# Reading an antibody interface with an mRNA interferase

The target is an mRNA interferase from Bacillota, or possibly one domain of it. Its binding site spans several strands, the neighbouring loops and the amino terminus.

Target sequence: MMIKRGDVYYADLAGVKGSEQGGIRPVVVVQNDKGNRYSKTIIVAPISKKMSKPPIPTHVIFSNSALSYVSMILCEQLRTIDKSRLGQWICTLDKKTMEKIDHAIMVSLSL

Starting antibody Fv: VH: QITLKESGPTLVKPTQTLTLTCTVSGFDLAGYNIHWIRQPPGKALEWLGVIPMEEMKHYNAAFMSRLTITKDNSKNQVVLTMNNMDPVDTATYYCARPKTVSLPPLYWGQGTLVTVSS VL: DIQMTQSPSSLSASVGDRVTITCKASQDIYSRVAWYQQKPGKAPKLLIYDATSRQTGVPDRFSGSGYGTDFTFTISSLQPEDIATYFCQQYTHVLSTFGQGTKLEIK

The predicted pose of the binder on its target:
């Protein structure tokens, strides 16, 4: 399966603890495409519904017609998962959204 | 034992709304996506939609204007609602669950035949 | 939507024959293809997933092959109990689609 940076999939994030995002949910692939092609694992950021609380700098708000509601990418909750945890492909995010994700990841990792 | 069972009316009049309930047991509904598939008598399987999460659903474009799927994890129920039924909507309706999120539907309900006629 | 074009629509064969059914996807779906058997009055039964992997309990006369857009399902030696309709399904995209089906009958 050809996985690309910016692709959004359902993933099973079961086995989480505390405030970690768990269960089945959409995720965006943030790993580079060389890693996506050759590694058995991928790095993802979980996607949740935008809530009324103000977002923090590591959150990226976006809308896509393939998702039922205005969504928020949680770049502070990066996770490495085995490719077998990926479900169906939903959509691929545009360049402008990925640029915001790049920035939010740099904030999250103090780069 | 993993089971899914479709229930609801077997006869619906044209223009009425169909409501079917998929009741599940033997697994935690919150951890699994549920598909709805239908089959008109003697015809092909038609994928209607999937609900992975209570807040997230995806529909076949041909049905999205009149189709709603909801998931209530606390009741172990997934509900299909289809408005403005027509005789061409006569079909057996199935709910189904994959083994894991990455796999196709494995566990199917027995199906329920819904007839749409005057 | 990703279209799955299944052929033939119907097929008649003798016990012991090799049977081949094909599905073509309108775009690259890699290996995420499933094949189902459906007997009259019953729900579909999953036979093959991931294009080539046999579901538990499925006899080894059933097999699948292909990658990308062209997929093949084979029954190596047809048995009387294999009378059924067969369907392919792509599950690469969240908006899944089935092929039109192939009715298999015994001569």
């Amino acid at each position: 399966m050809m996985i690309k940076r910016g692709d959004v999939y359902y993933a099973d994030l079961a086995g989480v603890k505390g405030s970690e995002q768990g269960g089945i949910r959409p995720v965006v692939v943030v790993q580079n495409d060389k890693g996506n092609r050759y590694s058995k694992t991928i790095i993802v950021a979980p996607i949740s519904k935008k809530m009324s609380k103000p977002p923090i700098p590591t959150h990226v708000i976006f809308s896509n017609s393939a998702l039922s509601y205005v969504s928020m990418i949680l770049c502070e909750q990066l996770r490495t998962i085995d490719k077998s945890r990926l479900g169906q492909w939903i959509c691929t995010l545009d360049k402008k959204t990925m640029e915001k994700i790049d920035h939010a990841i740099m904030v999250s990792l103090s780069l | 034992q993993i089971t899914l069972k479709e229930s609801g009316p077997t006869l619906v009049k044209p223009t009425q709304t169909l409501t079917l309930t998929c009741t599940v047991s033997g697994f935690d509904l919150a951890g699994y996506n549920i598909h709805w598939i239908r089959q008109p008598p003697g015809k092909a399987l038609e994928w209607l939609g999937v609900i992975p999460m209570e807040e997230m659903k995806h529909y076949n474009a041909a049905f999205m204007s009149r189709l709603t799927i909801t998931k209530d994890n606390s009741k172990n129920q997934v509900v299909l609602t289809m408005n403005n039924m027509d005789p061409v909507d006569t079909a057996t309706y199935y709910c189904a669950r994959p083994k894991t999120v990455s796999l196709p539907p494995l566990y199917w309900g027995q199906g329920t035949l819904v007839t749409v006629s005057s | 939507d990703i279209q799955m074009t299944q052929s033939p629509s119907s097929l008649s064969a003798s016990v012991g024959d090799r049977v081949t059914i094909t599905c073509k996807a309108s775009q690259d779906i890699y290996s995420r293809v499933a094949w189902y058997q459906q007997k009259p009055g019953k729900a579909p039964k999953l036979l093959i997933y991931d294009a080539t992997s046999r579901q538990t309990g499925v006899p080894d006369r059933f097999s699948g092959s292909g990658y990308g857009t062209d997929f093949t399902f084979t029954i190596s030696s047809l048995q009387p109990e294999d009378i059924a309709t067969y369907f392919c399904q792509q599950y690469t995209h969240v908006l899944s689609t089935f092929g039109q089906g192939t009715k298999l009958e015994i001569k």

Residues are numbered sequentially along each chain, without an antibody numbering scheme. At the start, heavy CDR-H2 covers target Tyr10 and the loop from Leu67 to Tyr69. Heavy CDR-H3 and light CDR-L3 meet the target strand from Gly87 to Ile90, while light CDR-L1 reaches target Met1 and Met2.

Every structure and binding outcome here is computed rather than measured. Each variant is compared with the baseline, the best design up to that point.

## 1. Heavy Y32H

Q: What happens when histidine replaces heavy Tyr32 in CDR-H1?

A: Predicted affinity is about the same, and the baseline stands. Either ring only grazes target Ile24, so there is probably little interaction to lose.

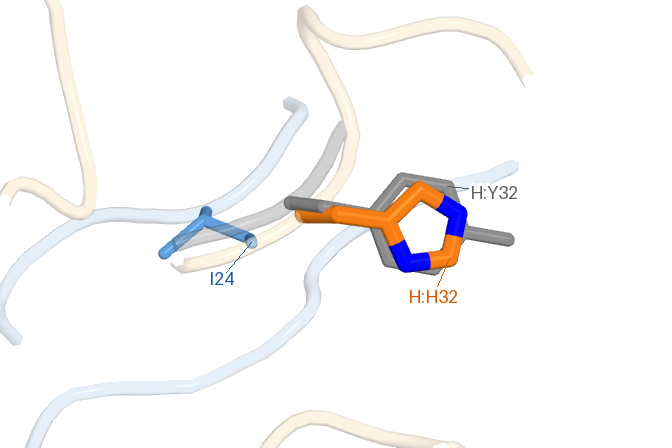
Heavy Y32H beside target Ile24, with the old side chain in gray, the new one in orange and the target in blue. In every panel, a dashed line is a polar contact in that particular model; some don't hold up in repeat predictions, and the text doesn't count them.

## 2. Light T92Y

Q: How does tyrosine fare in place of light Thr92 in CDR-L3?

A: It is predicted to improve binding and joins the baseline. Threonine offers a backbone hydrogen bond to target Trp89. Tyrosine keeps that bond and also rests against target Met1 and Trp89, whose nonpolar side chains plausibly suit a broad ring.

Contacts with target Gln88 shift too: light His93 gains a backbone hydrogen bond, heavy Val101 loses one, and light Val94 loses its packing there.

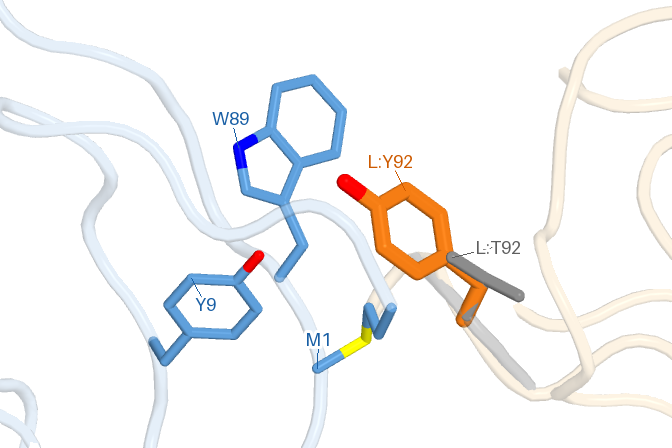
Light T92Y with target Met1, Tyr9 and Trp89.

## 3. Heavy S102R

Q: Suppose heavy Ser102 in CDR-H3 becomes a long, charged arginine. What follows?

A: Predicted binding hardly changes, so serine stays. Its hydrogen bond to the backbone of target Ser84 gives way to packing against target Leu86 and Gly87. Elsewhere, the light chain gains hydrogen bonds while the heavy chain loses some packing, and these exchanges may cancel.

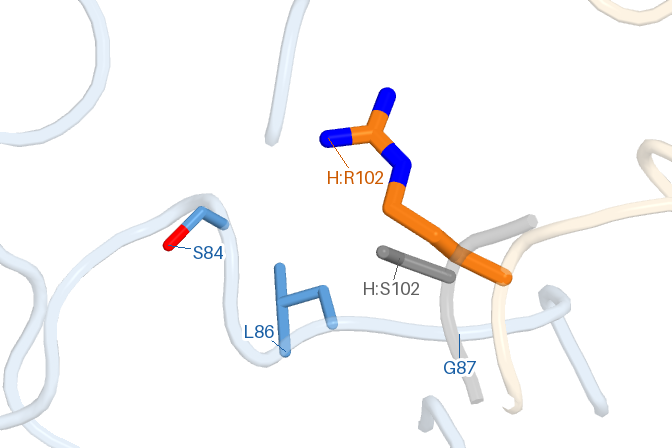
Heavy S102R with target Ser84, Leu86 and Gly87.

## 4. Light Y91G

Q: What comes of reducing light Tyr91 in CDR-L3 to glycine?

A: Predicted affinity decreases, and tyrosine is kept. Both residues make only marginal contact with target Gln88, so the contacts do not explain the loss. The ring may support the antibody's own loops, whereas glycine would leave a gap and a more flexible backbone.

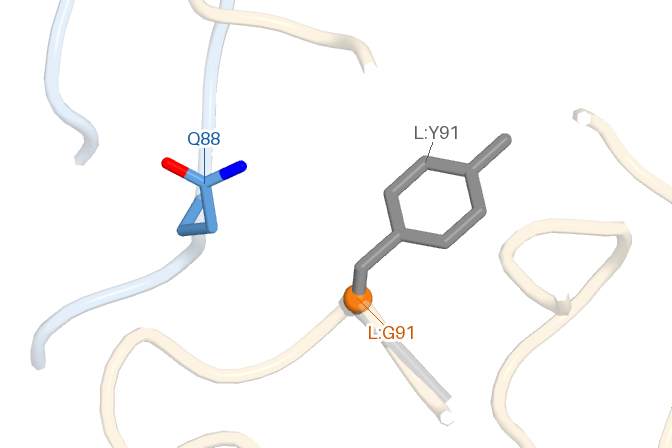
Light Y91G beside target Gln88.

## 5. Heavy M56V

Q: How does valine compare with heavy Met56 in CDR-H2?

A: The variant is predicted to bind far more weakly and is set aside. Methionine lies across target Tyr10, Leu67, Ser68 and Tyr69, while valine merely brushes Tyr10. Both are hydrophobic, but the short, branched valine probably lacks the reach to cover this surface.

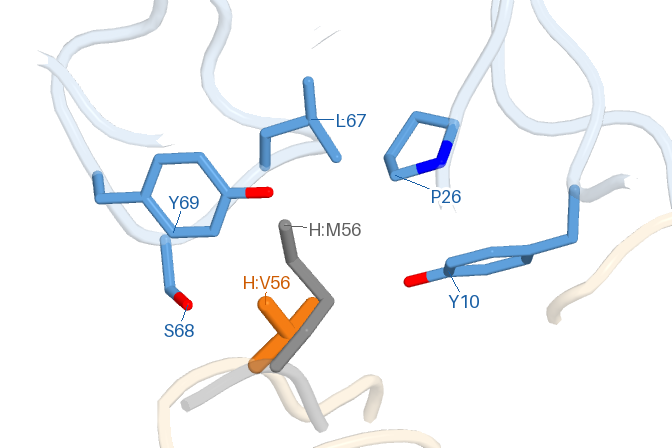
Heavy M56V with target Tyr10, Pro26, Leu67, Ser68 and Tyr69.

## 6. Heavy N33M

Q: What if the polar heavy Asn33 in CDR-H1 becomes methionine?

A: Predicted affinity increases, making this the new baseline. Direct contacts give no clear reason, since both side chains only skim target Ile24 and Gln88. Light Tyr67 gains a hydrogen bond to the backbone of target Met1, so the benefit may come indirectly from how the antibody sits.

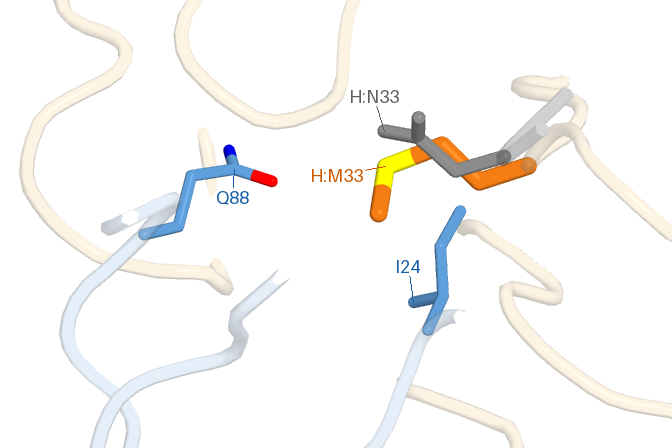
Heavy N33M with target Ile24 and Gln88.

## 7. Light R32F

Q: What is the effect of exchanging light Arg32 in CDR-L1 for phenylalanine?

A: The substitution is predicted to impair binding, so arginine remains. Both residues lie against target Met1, but the ring cannot reproduce arginine's hydrogen bonds to the backbone of target Leu86 and Gly87. Light Tyr92 also loses contact with target Met1, although heavy Met53 and light His93 gain packing. The lost bonds, charge and neighbouring contact could each contribute.

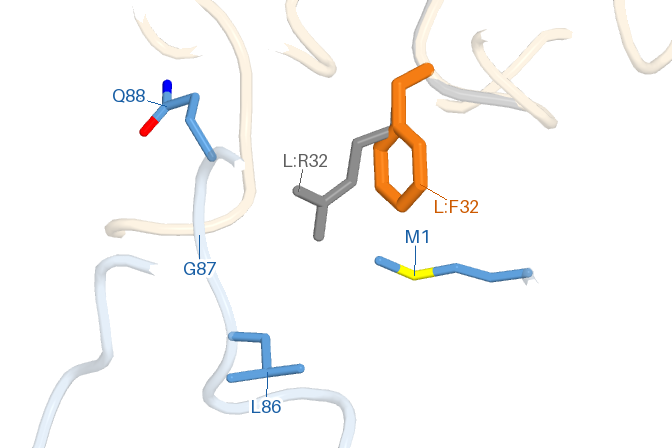
Light R32F with target Met1, Leu86, Gly87 and Gln88.

## 8. Heavy M53S

Q: What happens when heavy Met53 in CDR-H2 shrinks to serine?

A: Predicted affinity holds roughly level, and the baseline is unchanged. Methionine rests on target Arg25, whereas serine finds no lasting partner. Either that contact is worth little, or new packing between heavy Met56 and target Pro26 compensates.

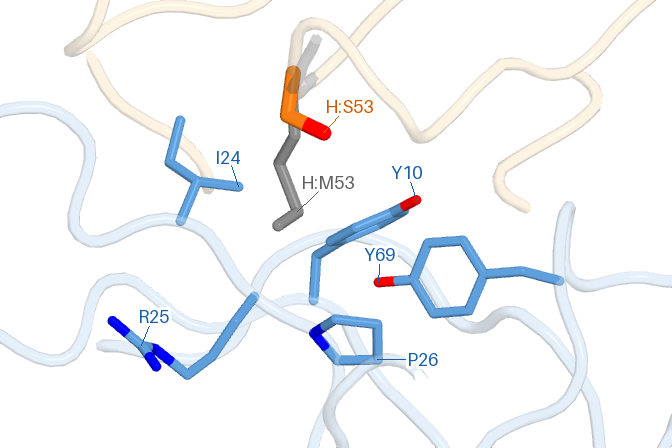
Heavy M53S with target Tyr10, Ile24, Arg25, Pro26 and Tyr69.

## 9. Heavy M56W

Q: How does tryptophan fare in place of heavy Met56?

A: It is predicted to bind about equally well, and methionine is retained. Tryptophan keeps contact with target Tyr10, Leu67 and Tyr69, trading Ser68 for Pro26 and Ser48. Set beside valine, this suggests that the position needs enough nonpolar reach, which either a flexible chain or a large ring can supply.

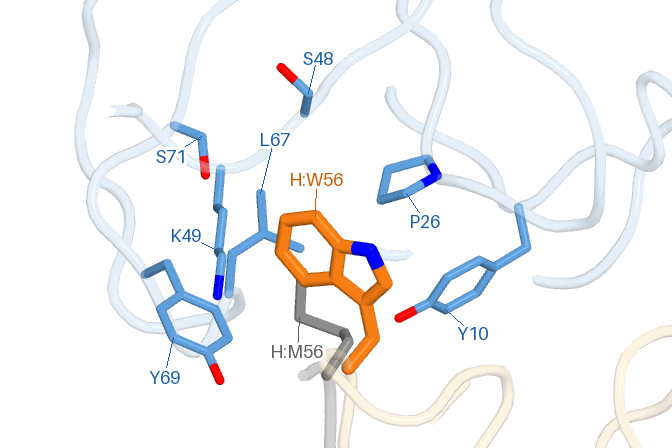
Heavy M56W with target Tyr10, Pro26, Ser48, Lys49, Leu67, Tyr69 and Ser71.

## 10. Light Y91F

Q: What if light Tyr91 loses its hydroxyl and becomes phenylalanine?

A: Predicted binding is essentially unchanged, so tyrosine stays. Contact with target Gln88 remains faint, and the contrast with glycine suggests that the ring is the useful part. Light Arg32 also loses its hydrogen bonds to target Leu86 and Gly87 here, so those bonds alone may not explain the cost of light R32F.

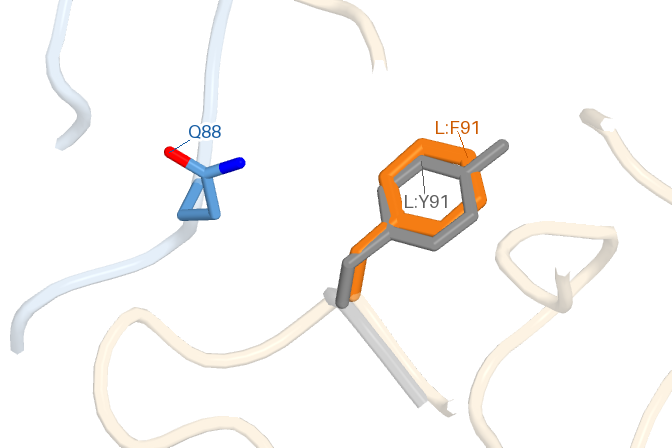
Light Y91F beside target Gln88.

## 11. Heavy H58S

Q: What follows when serine replaces heavy His58 in CDR-H2?

A: This variant is predicted to bind more tightly and becomes the baseline. Serine gives up histidine's packing against target Tyr10 but preserves the hydrogen bonds to that residue and to the backbone of target Ala66.

The surrounding contacts rearrange. Heavy Pro52 gains target Ile24, heavy Glu55 moves from target Tyr69 to Lys49, and heavy Met56 exchanges target Tyr10 and Leu67 for Pro26. A smaller polar residue may let the loop settle more favourably.

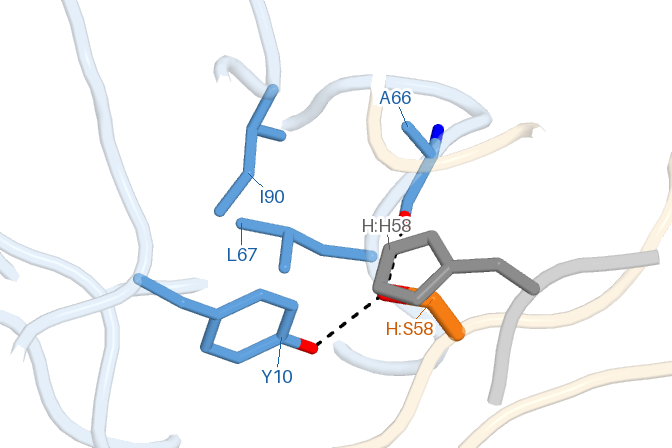
Heavy H58S with target Tyr10, Ala66, Leu67 and Ile90.

## 12. Light Y30F

Q: How does phenylalanine compare with light Tyr30 in CDR-L1?

A: Predicted affinity is similar, leaving the baseline in place. Both rings cover target Met1 and Met2, which suggests that the hydroxyl adds little against these nonpolar side chains.

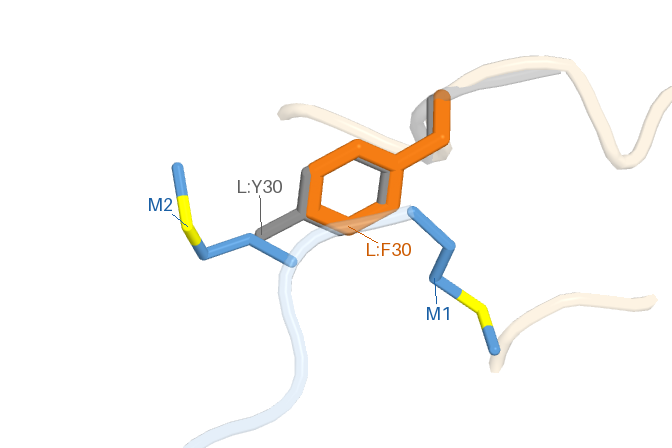
Light Y30F with target Met1 and Met2.

## 13. Heavy V50L

Q: What comes of lengthening heavy Val50 in CDR-H2 to leucine?

A: Little changes in predicted binding, and valine is kept. Leucine reaches target Tyr10, whereas valine has no consistent target contact. Meanwhile, heavy Val101 loses a backbone hydrogen bond to target Gln88 that is present in the current baseline, perhaps offsetting the gain.

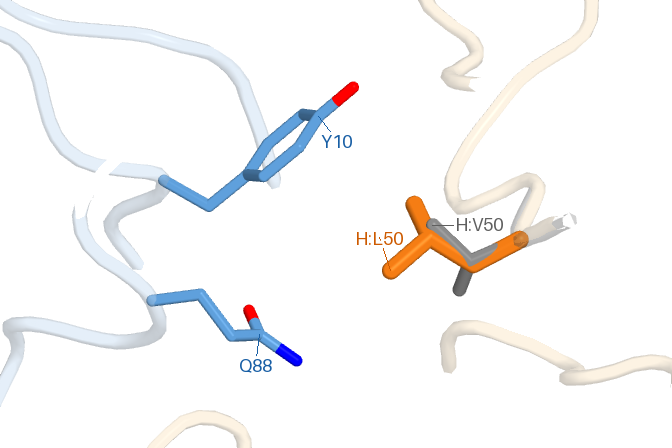
Heavy V50L with target Tyr10 and Gln88.

## 14. Light Y92F

Q: What happens if light Tyr92 becomes phenylalanine?

A: The variant is predicted to bind about as tightly, and tyrosine remains. Packing against target Met1 and Trp89 survives, as does the backbone hydrogen bond with Trp89. The earlier gain over threonine therefore probably comes from the ring.

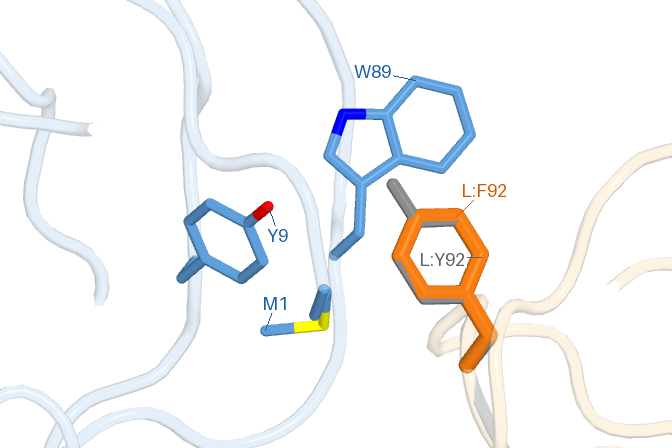
Light Y92F with target Met1, Tyr9 and Trp89.

## 15. Heavy P52A

Q: How does alanine fare in place of heavy Pro52 in CDR-H2?

A: Predicted affinity stays about level, so proline is retained. Alanine keeps contact with target Ile24 but loses Tyr10. Heavy Met33 now presses against target Ile24, which may make up the difference.

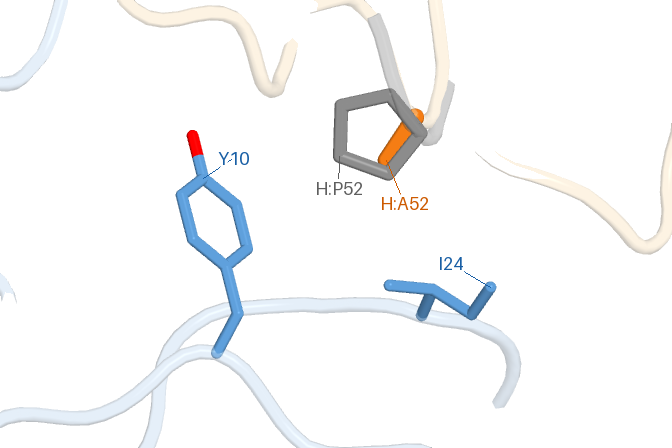
Heavy P52A with target Tyr10 and Ile24.

## What the target wants from a binder

The best design carries light T92Y and heavy N33M/H58S, and it is predicted to bind far more tightly than the start, with a confidently modelled interface.

Final sequence: VH: QITLKESGPTLVKPTQTLTLTCTVSGFDLAGYMIHWIRQPPGKALEWLGVIPMEEMKSYNAAFMSRLTITKDNSKNQVVLTMNNMDPVDTATYYCARPKTVSLPPLYWGQGTLVTVSS VL: DIQMTQSPSSLSASVGDRVTITCKASQDIYSRVAWYQQKPGKAPKLLIYDATSRQTGVPDRFSGSGYGTDFTFTISSLQPEDIATYFCQQYYHVLSTFGQGTKLEIK

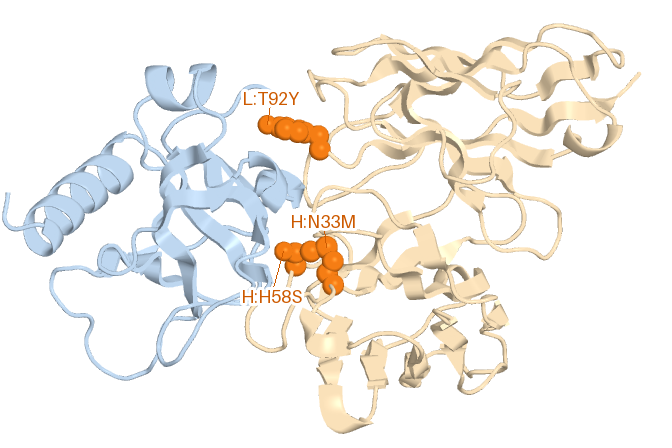
The final complex, with the target in pale blue, the binder in pale orange and the side chains changed by light T92Y and heavy N33M/H58S as orange spheres.

On the light chain, the predictions favour aromatic rings at position 92, against target Met1 and Trp89, and at position 91, where the role may be structural. Tyrosine and phenylalanine serve alike at both, as they do at light position 30. Light residues 92 to 94 hydrogen-bond to the backbone of target Trp89 and Ile90, and arginine is preferred to phenylalanine at light position 32.

On the heavy chain, CDR-H2 carries the interface around target Tyr10 and the Ala66 to Tyr69 loop. The predictions favour a small hydrogen-bonding serine at heavy position 58 and a long or large nonpolar side chain at 56. They also favour methionine at heavy position 33, despite its sparse contacts. Heavy positions 32, 50, 52, 53 and 102 each tolerate the one alternative tried.

The substitutions to avoid, because they lower predicted affinity, are glycine at light position 91, phenylalanine at light position 32 and, above all, the short, branched valine at heavy position 56.